The target was an ImpA-related N-terminal family protein from Escherichia coli.

Target sequence: MASNANFISQFVMGGDPCTYKESGELQAEMSKLTHPARPDVDWRRVEKLSLALFRQNGVELQTQVCYVLAITRRQGLAGMADGLGSLDILLQRWADFWPVQVHSRISLLSWVTEKMQQALRTLDIQYQDSAADLPLCTASFRHRNHAATV

Starting nanobody, numbered sequentially like the target: QVQLVESGGGLVQAGGSLRLSCAASGRTYSLNAVGWFRQAQGKEREFVATIRLGDGSTYYTNSVKGRFTISRDDATNTVYLQMNSLKPEDTAIYYCAAQNDPFVESLDDPEYYNYWGQGTQVTVSS

Predicted complex (target, then binder):
Amino acid sequence: MASNANFISQFVMGGDPCTYKESGELQAEMSKLTHPARPDVDWRRVEKLSLALFRQNGVELQTQVCYVLAITRRQGLAGMADGLGSLDILLQRWADFWPVQVHSRISLLSWVTEKMQQALRTLDIQYQDSAADLPLCTASFRHRNHAATV
Amino acid sequence: QVQLVESGGGLVQAGGSLRLSCAASGRTYSLNAVGWFRQAQGKEREFVATIRLGDGSTYYTNSVKGRFTISRDDATNTVYLQMNSLKPEDTAIYYCAAQNDPFVESLDDPEYYNYWGQGTQVTVSS
Repeated sequence: MASNANFISQFVMGGDPCTYKESGELQAEMSKLTHPARPDVDWRRVEKLSLALFRQNGVELQTQVCYVLAITRRQGLAGMADGLGSLDILLQRWADFWPVQVHSRISLLSWVTEKMQQALRTLDIQYQDSAADLPLCTASFRHRNHAATV
Repeated sequence: QVQLVESGGGLVQAGGSLRLSCAASGRTYSLNAVGWFRQAQGKEREFVATIRLGDGSTYYTNSVKGRFTISRDDATNTVYLQMNSLKPEDTAIYYCAAQNDPFVESLDDPEYYNYWGQGTQVTVSS
């Protein structure tokens, strides 16, 4: 299991981040992925905003999935493995993580799965060196746009 | 993917009421928001109302506030638009639309909606 994924354990469980300015800035940056007519996402900024929210608010699923995608985009397969490991820790350690609504949790997990599948298409030719961790991730992403269980 | 089917359009006198339905099928767990847009003849498609599926929050364009209500039934994956006090200027083709990005701020912008129904005609006679 990725040892860098344990960094998430140093933070407390957070609630709804909506009152923090970093939440609005993060949402604005991430919305670029849906509207293709406009500029590239600044993945370093996404990572910075996510970490600021972890420190100020605590860890919650909405910011976590943004962080996972950002480190995947910046660090490739190694970032993906670390990110998915940190997401697994969140899901195991904090039964009551925000958002508490099942539909909201599924929407966020489905979204990150789709974005990771898109990222995998560009990373596929570099896969050979990380086979042990990536086959599980690849199988999970390859068969649906939205995971039934993650 | 996701399919959207509208129903409930028709001809109604001014002051009357109509309820539109939007039945969603397919990978509906992926959806973040479902809303209604309308297009009058010769005009651009415009935002009417939307509902976020996560927390049920709703948003309306100003011209329909107090007259239209958007709601949902999770058991049937159906979103409704209750239209009261209809006016001739409400005459348009009404489209159900859905989007699957939880980070989109602009729920009133049709460019952010991935899935669209075929539309249903609403005609309000004077």

All structures and binding effects here were predicted by a model, so experiments might tell a different story.

We began with G54R/Y112F, which was predicted to impair binding. The backbone of G54, in the binder's CDR2, had hydrogen-bonded to target Q101, while Y112 in CDR3 lay against target T34 and H35. The mutant could not be placed reliably. Arginine may have crowded the glycine's position, but the two effects were inseparable.

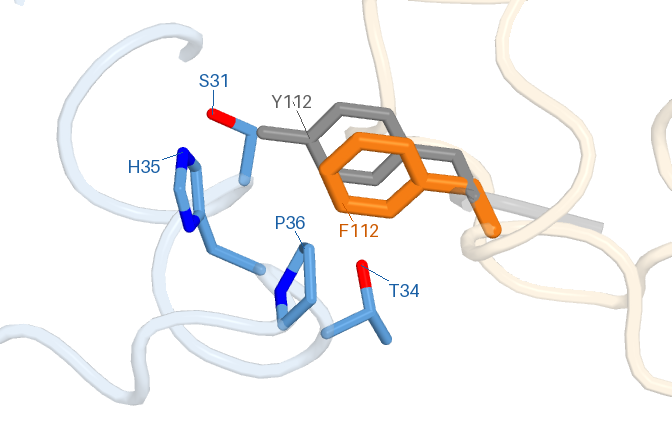
Y112F beside target T34 and H35, with the old side chain gray, the new one orange and target residues blue. The close-ups each come from a single predicted structure, whose polar contacts are dashed; the text goes by what most predictions agree on, which may be fewer bonds.

With S30R/L31F in CDR1, predicted binding was far weaker. S30 had only grazed target S107 and S110, and the backbone of L31 had hydrogen-bonded to target H103. No dependable pose emerged, perhaps because the larger side chains disturbed that backbone's approach.

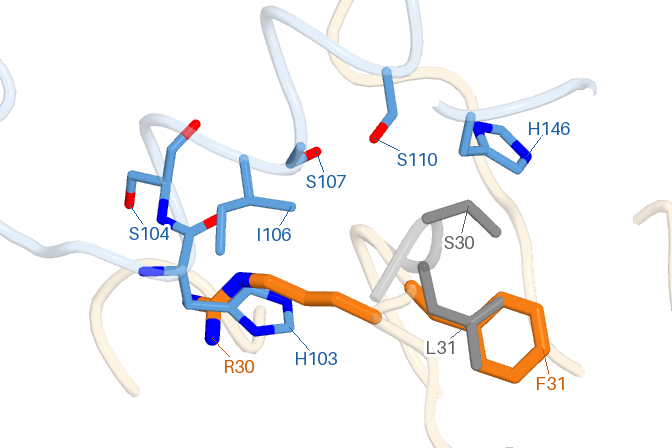
S30R/L31F overlaid on the earlier pose, near target H103, S107 and S110.

E111F/Y112H left predicted binding about the same. The new phenylalanine reached target P36, where the glutamate had made no steady contact, while the histidine lost most of the tyrosine's contact with target T34 and H35. These CDR3 changes may have cancelled out, and we kept the starting sequence.

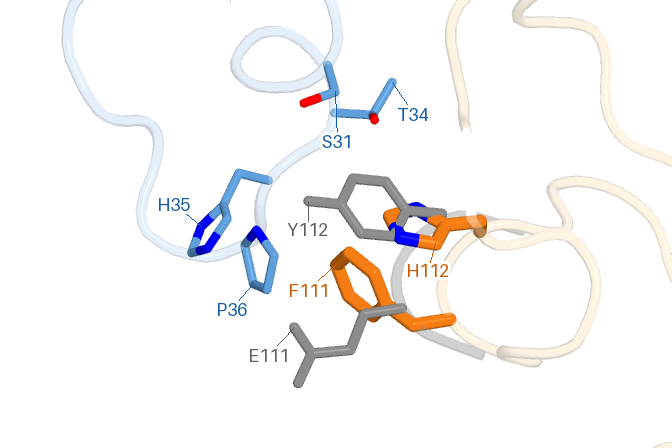
E111F/Y112H near target T34, H35 and P36.

Next came E105Q/S106N in CDR3, a predicted gain. E105 had rested against target Q27, and the glutamine now hydrogen-bonded to it, plausibly because an amide can both donate and accept. Position 106 made no steady contact before or after, though an indirect contribution remained possible. This became the working design.

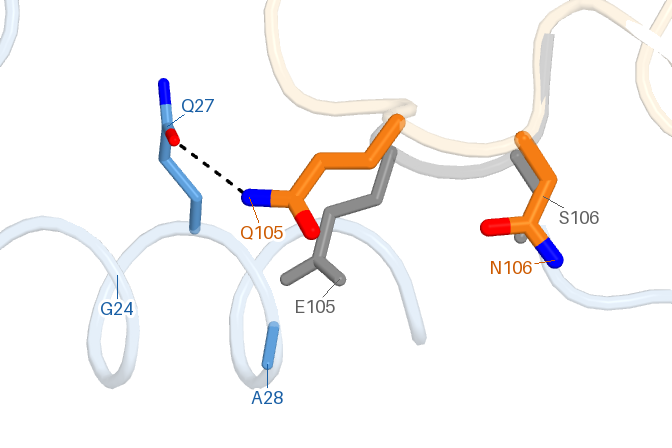
E105Q/S106N near target Q27 and A28.

L31K/Y112F underperformed badly in silico. L31 had supplied the backbone bond to target H103, and Y112 had covered target T34, H35 and P36, but the mutant's placement was uncertain. Lysine has the same backbone as leucine, so any harm at that position presumably came through its charge or shape.

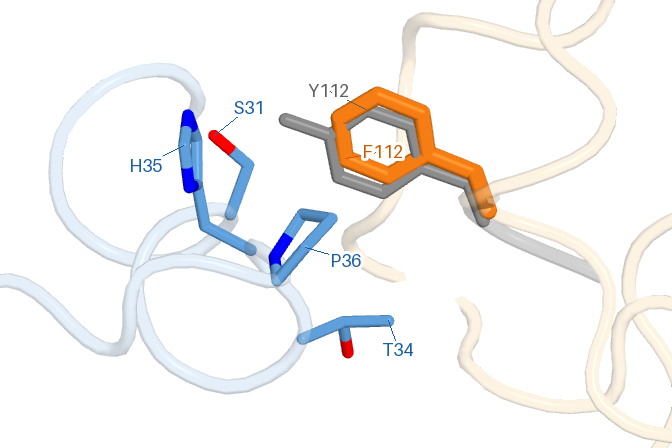
Y112F overlaid on the earlier pose, beside target T34, H35 and P36.

L53H/F103Y was predicted to bind much more weakly. L53 in CDR2 had leaned on target H103, and F103 in CDR3 had nestled among target Q27, M30, Q62, C66, L108 and W111. The model found no convincing arrangement. Both mutations added polarity to nonpolar contacts, and a buried tyrosine hydroxyl can be costly without a partner.

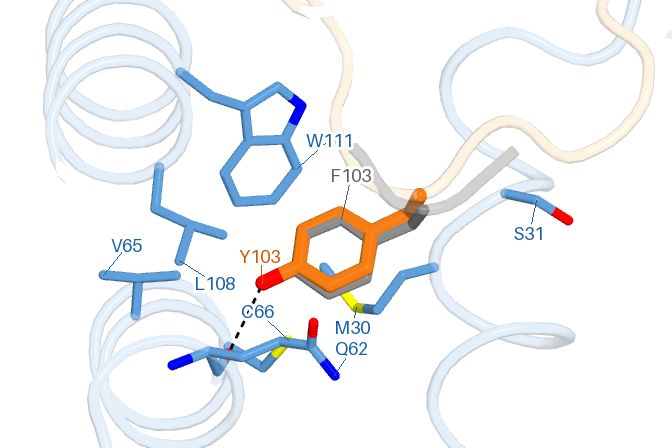
F103Y among target M30, Q62, C66, L108 and W111.

For S30F/D55R, the result was a predicted loss. Phenylalanine turned a glancing CDR1 contact into packing against target S110. In CDR2, D55 had skimmed target Q101, whereas the arginine formed a salt bridge with target D16. Both looked useful, so the contacts did not explain the outcome.

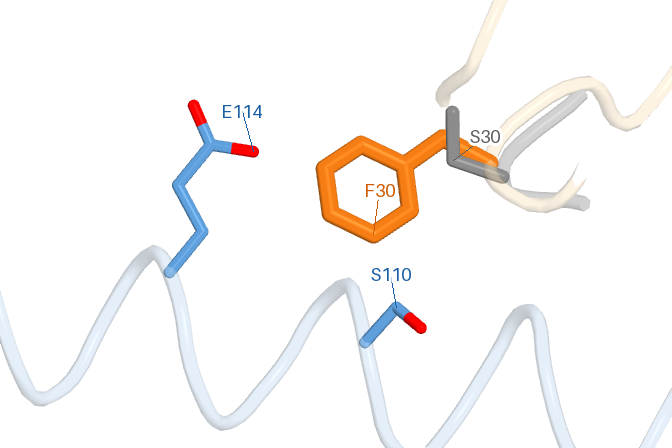
S30F near target S110 and E114.

Predicted binding fell sharply with P102N/Y112S. The CDR3 proline had sat against target L108 and W111, and the tyrosine against target T34 through P36. No trustworthy pose remained. Proline offers a nonpolar ring and restrains the backbone, and asparagine probably replaced neither property, although the serine may also have contributed.

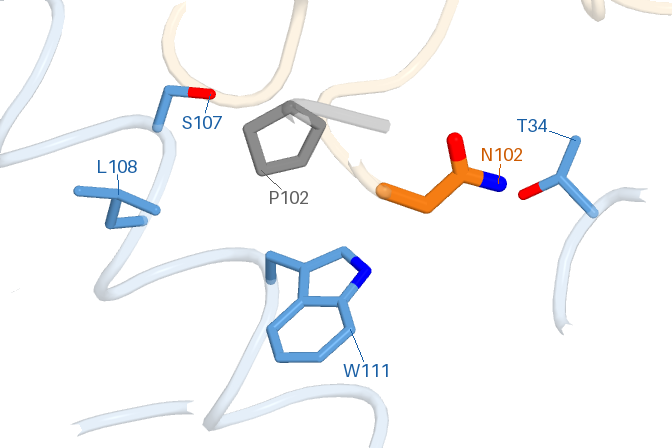
P102N overlaid on the earlier pose, near target L108 and W111.

Y29R/Y112F was predicted to bind more weakly. Arginine in CDR1 still touched target I106, as the tyrosine had, and F112 preserved the contacts with target T34, H35 and P36. A charged side chain may suit isoleucine less well than an aromatic ring, but that was only an inference.

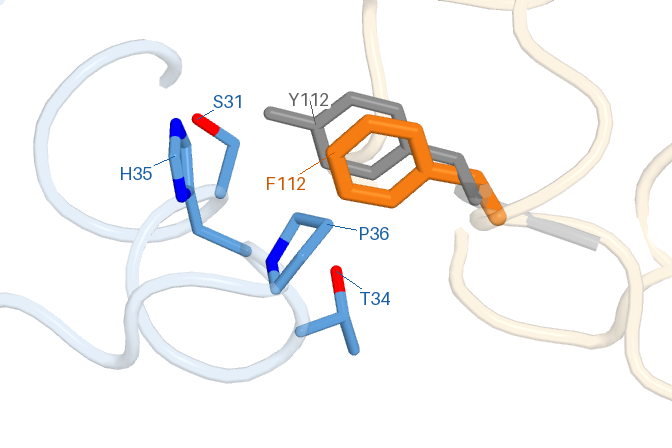
Y112F alongside target T34, H35 and P36.

S30T/V104K also underperformed in silico. Threonine made fuller contact with target S110 than serine had, while lysine largely gave up the CDR3 valine's contact with target T34. A compact, nonpolar side chain may fit that threonine's methyl group better than a long, charged one.

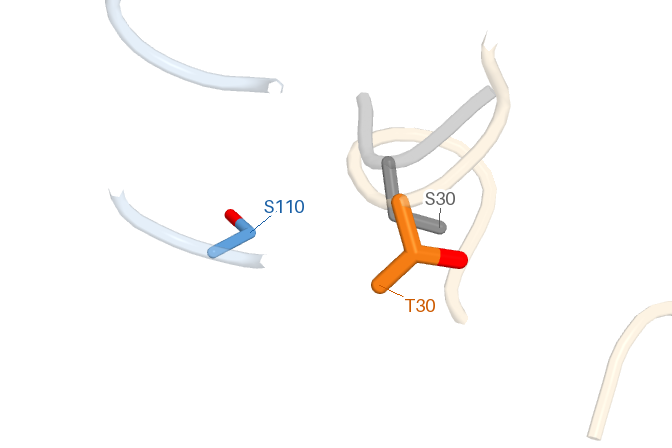
S30T beside target S110.

N100S/F103S in CDR3 brought a large predicted loss. N100 had only brushed target W111 and E114, whereas F103 had filled the pocket around target M30, C66 and W111. The mutant had no reliable placement. Serine could hardly fill the space of a phenyl ring, making it the likelier cause.

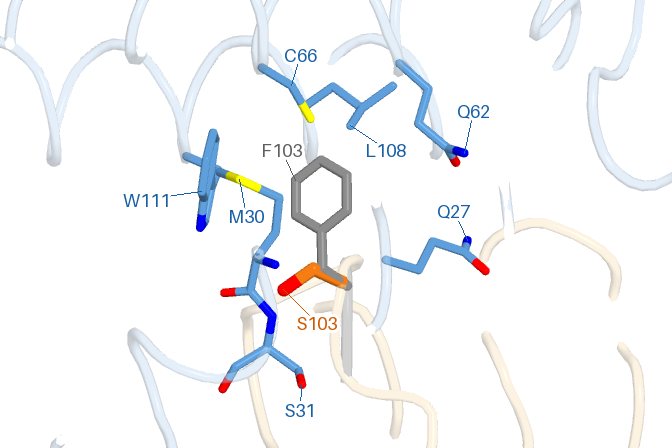
F103S overlaid on the earlier pose, among target M30, C66 and W111.

D101V/F103L was predicted to impair binding severely. D101 in CDR3 had touched and hydrogen-bonded to target T34, and valine's side chain cannot make such a bond. Leucine kept position 103 hydrophobic but lacked the broad, flat ring that had met target W111. Either could explain why no clear pose emerged.

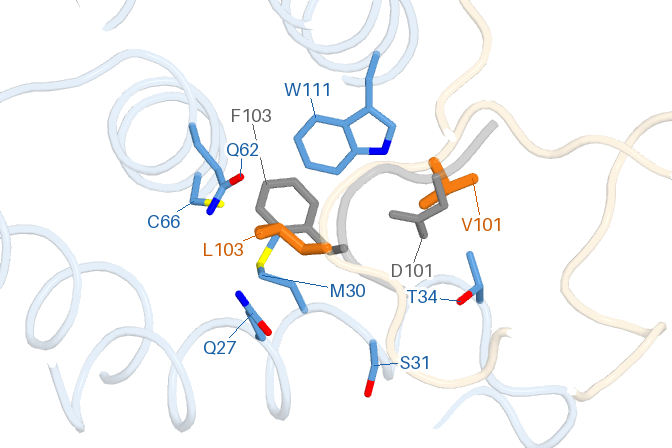
D101V/F103L near target M30, T34 and W111.

With G54S/Y112K, predicted binding was weaker. Glycine had lightly touched target Q101, H103 and S104, and serine made a backbone hydrogen bond to that S104. Lysine traded the tyrosine's packing for a bond to the backbone of target T34. Elsewhere, binder D101 and Q105 lost their bonds to target T34 and Q27, and binder F103 left target L108, suggesting that CDR3 had shifted.

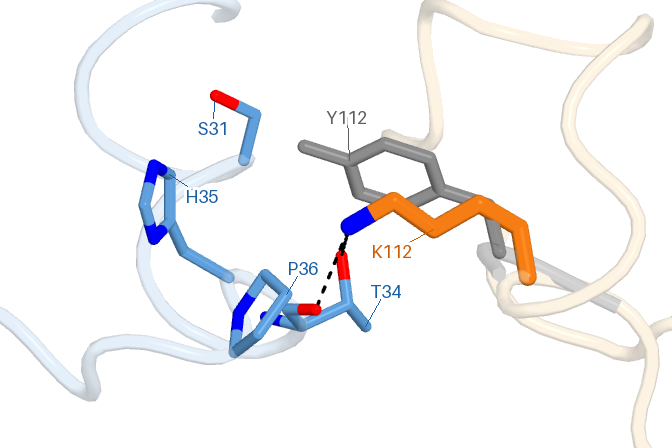
Y112K near target T34, H35 and P36.

G54T/F103I underperformed by a wide margin in silico. Threonine added a branch where glycine had skirted target Q101, H103 and S104, and isoleucine replaced the ring in the pocket by target M30 and W111. The pose was unresolved, as it had been whenever binder F103 changed, though always alongside another mutation.

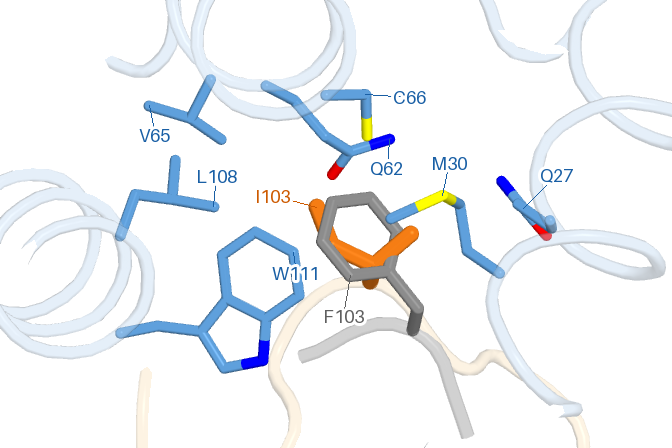
F103I among target M30, C66 and W111.

D109N/Y112V in CDR3 was predicted to bind more tightly. Asparagine just reached target P36, where aspartate had made no steady contact, and valine reduced the tyrosine's packing to a light touch on target T34. Binder D101 gained contact with target W111, and binder Q105 with target S31. However, their bonds to target T34 and Q27 disappeared, as did binder V104's contact with T34. The loop may have settled differently, but the contacts offered no simple explanation. Both mutations joined the working design.

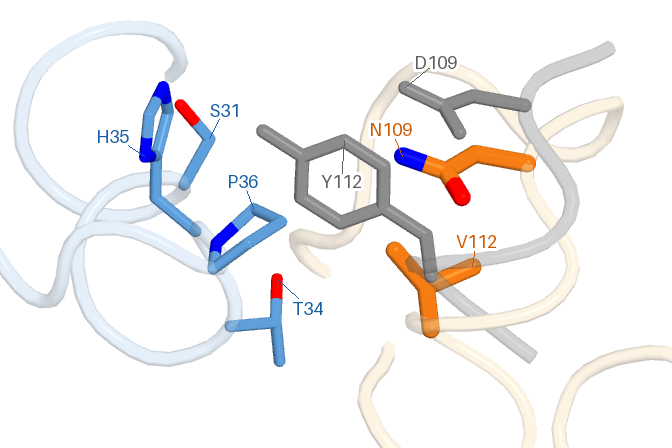
D109N/Y112V near target T34, H35 and P36.

G54S/E111D gave a predicted loss. Serine still grazed target H103 and S104 but no longer Q101, and the shorter aspartate kept the contact that glutamate now made with target P36. So little changed that the cause was unclear, though glycine's backbone freedom may have mattered.

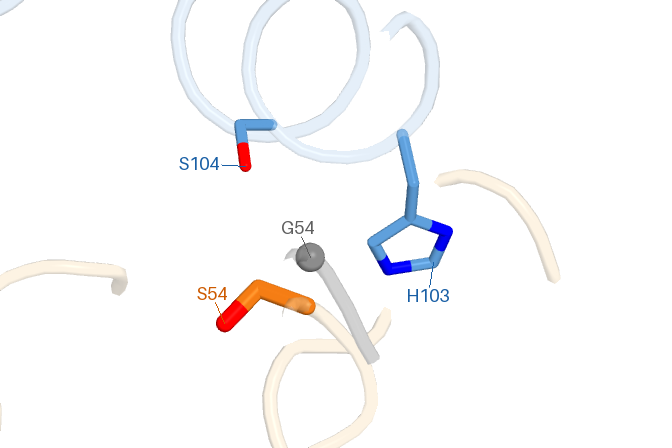
G54S near target H103 and S104.

T28E/N32H in CDR1 was predicted to improve binding. Position 28 barely reached target H103, and position 32 target S107, both before and after. The gains lay in CDR3, where N100 hydrogen-bonded to target E114 and V104 regained target T34. The benefit thus seemed indirect, and we carried both mutations into the working design.

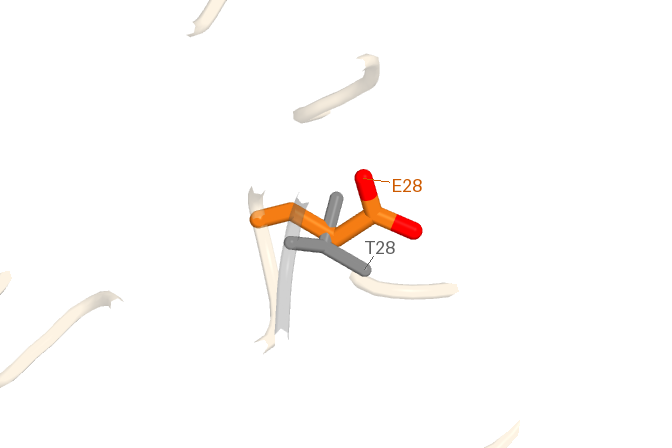
T28E, with no target residue close enough to be drawn.

With L31V/L53N, predicted binding was much weaker. Valine lost the leucine's backbone bond to target H103 and only skimmed target S107, while asparagine kept contact with H103. CDR1 appeared to slide, as binder Y29 and H32 bonded to target S107 and Y29 met target S110. Meanwhile, binder N100, F103 and E111 lost their links to target E114, V65 and P36, respectively. The new contacts apparently could not compensate.

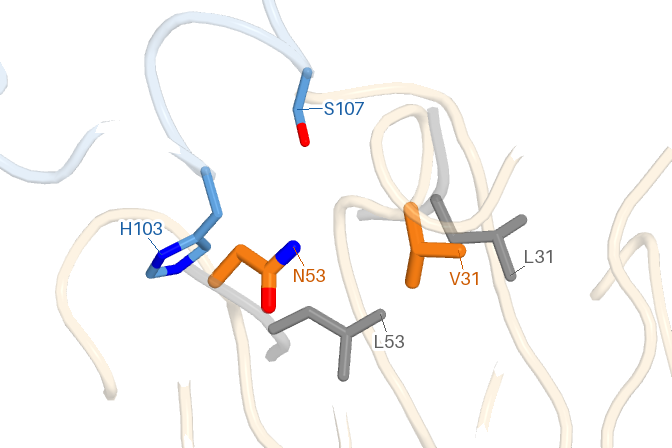
L31V/L53N near target H103 and S107.

The best design overall carried T28E/N32H/E105Q/S106N/D109N/Y112V. It far outperformed the start in silico, with a moderately confident interface.

Final sequence: QVQLVESGGGLVQAGGSLRLSCAASGREYSLHAVGWFRQAQGKEREFVATIRLGDGSTYYTNSVKGRFTISRDDATNTVYLQMNSLKPEDTAIYYCAAQNDPFVQNLDNPEVYNYWGQGTQVTVSS

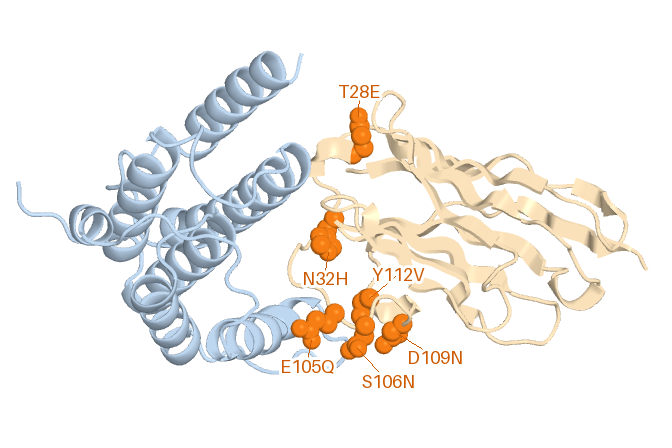
The final complex, with the target pale blue, the binder pale orange and side chains that differ from the start as orange spheres.

So what did this target want? The predictions favored a hydrophobic CDR3 core, with phenylalanine at 103 among target Q27, M30, Q62, V65, C66 and W111, and proline at 102 against target L108 and W111. Around it, they favored aspartate at binder 101 and asparagine at 100, bonding to target W111 and E114, a compact valine at 104 against target T34, and glutamine at 105 by target S31. Binder E111 and V112 met target P36 in the final model, and position 112 did not need an aromatic ring.

In CDR1 and CDR2, the predictions favored an aromatic Y29 against target I106, leucines at 31 and 53 by target H103, and small residues, S30 and G54. Designs that replaced these or disturbed the CDR3 core fared worse, even when they added a salt bridge or hydrogen bond. Because mutations came in pairs, each preference remained an inference, but the computed gains all came from keeping the core residues and adjusting those around the edge.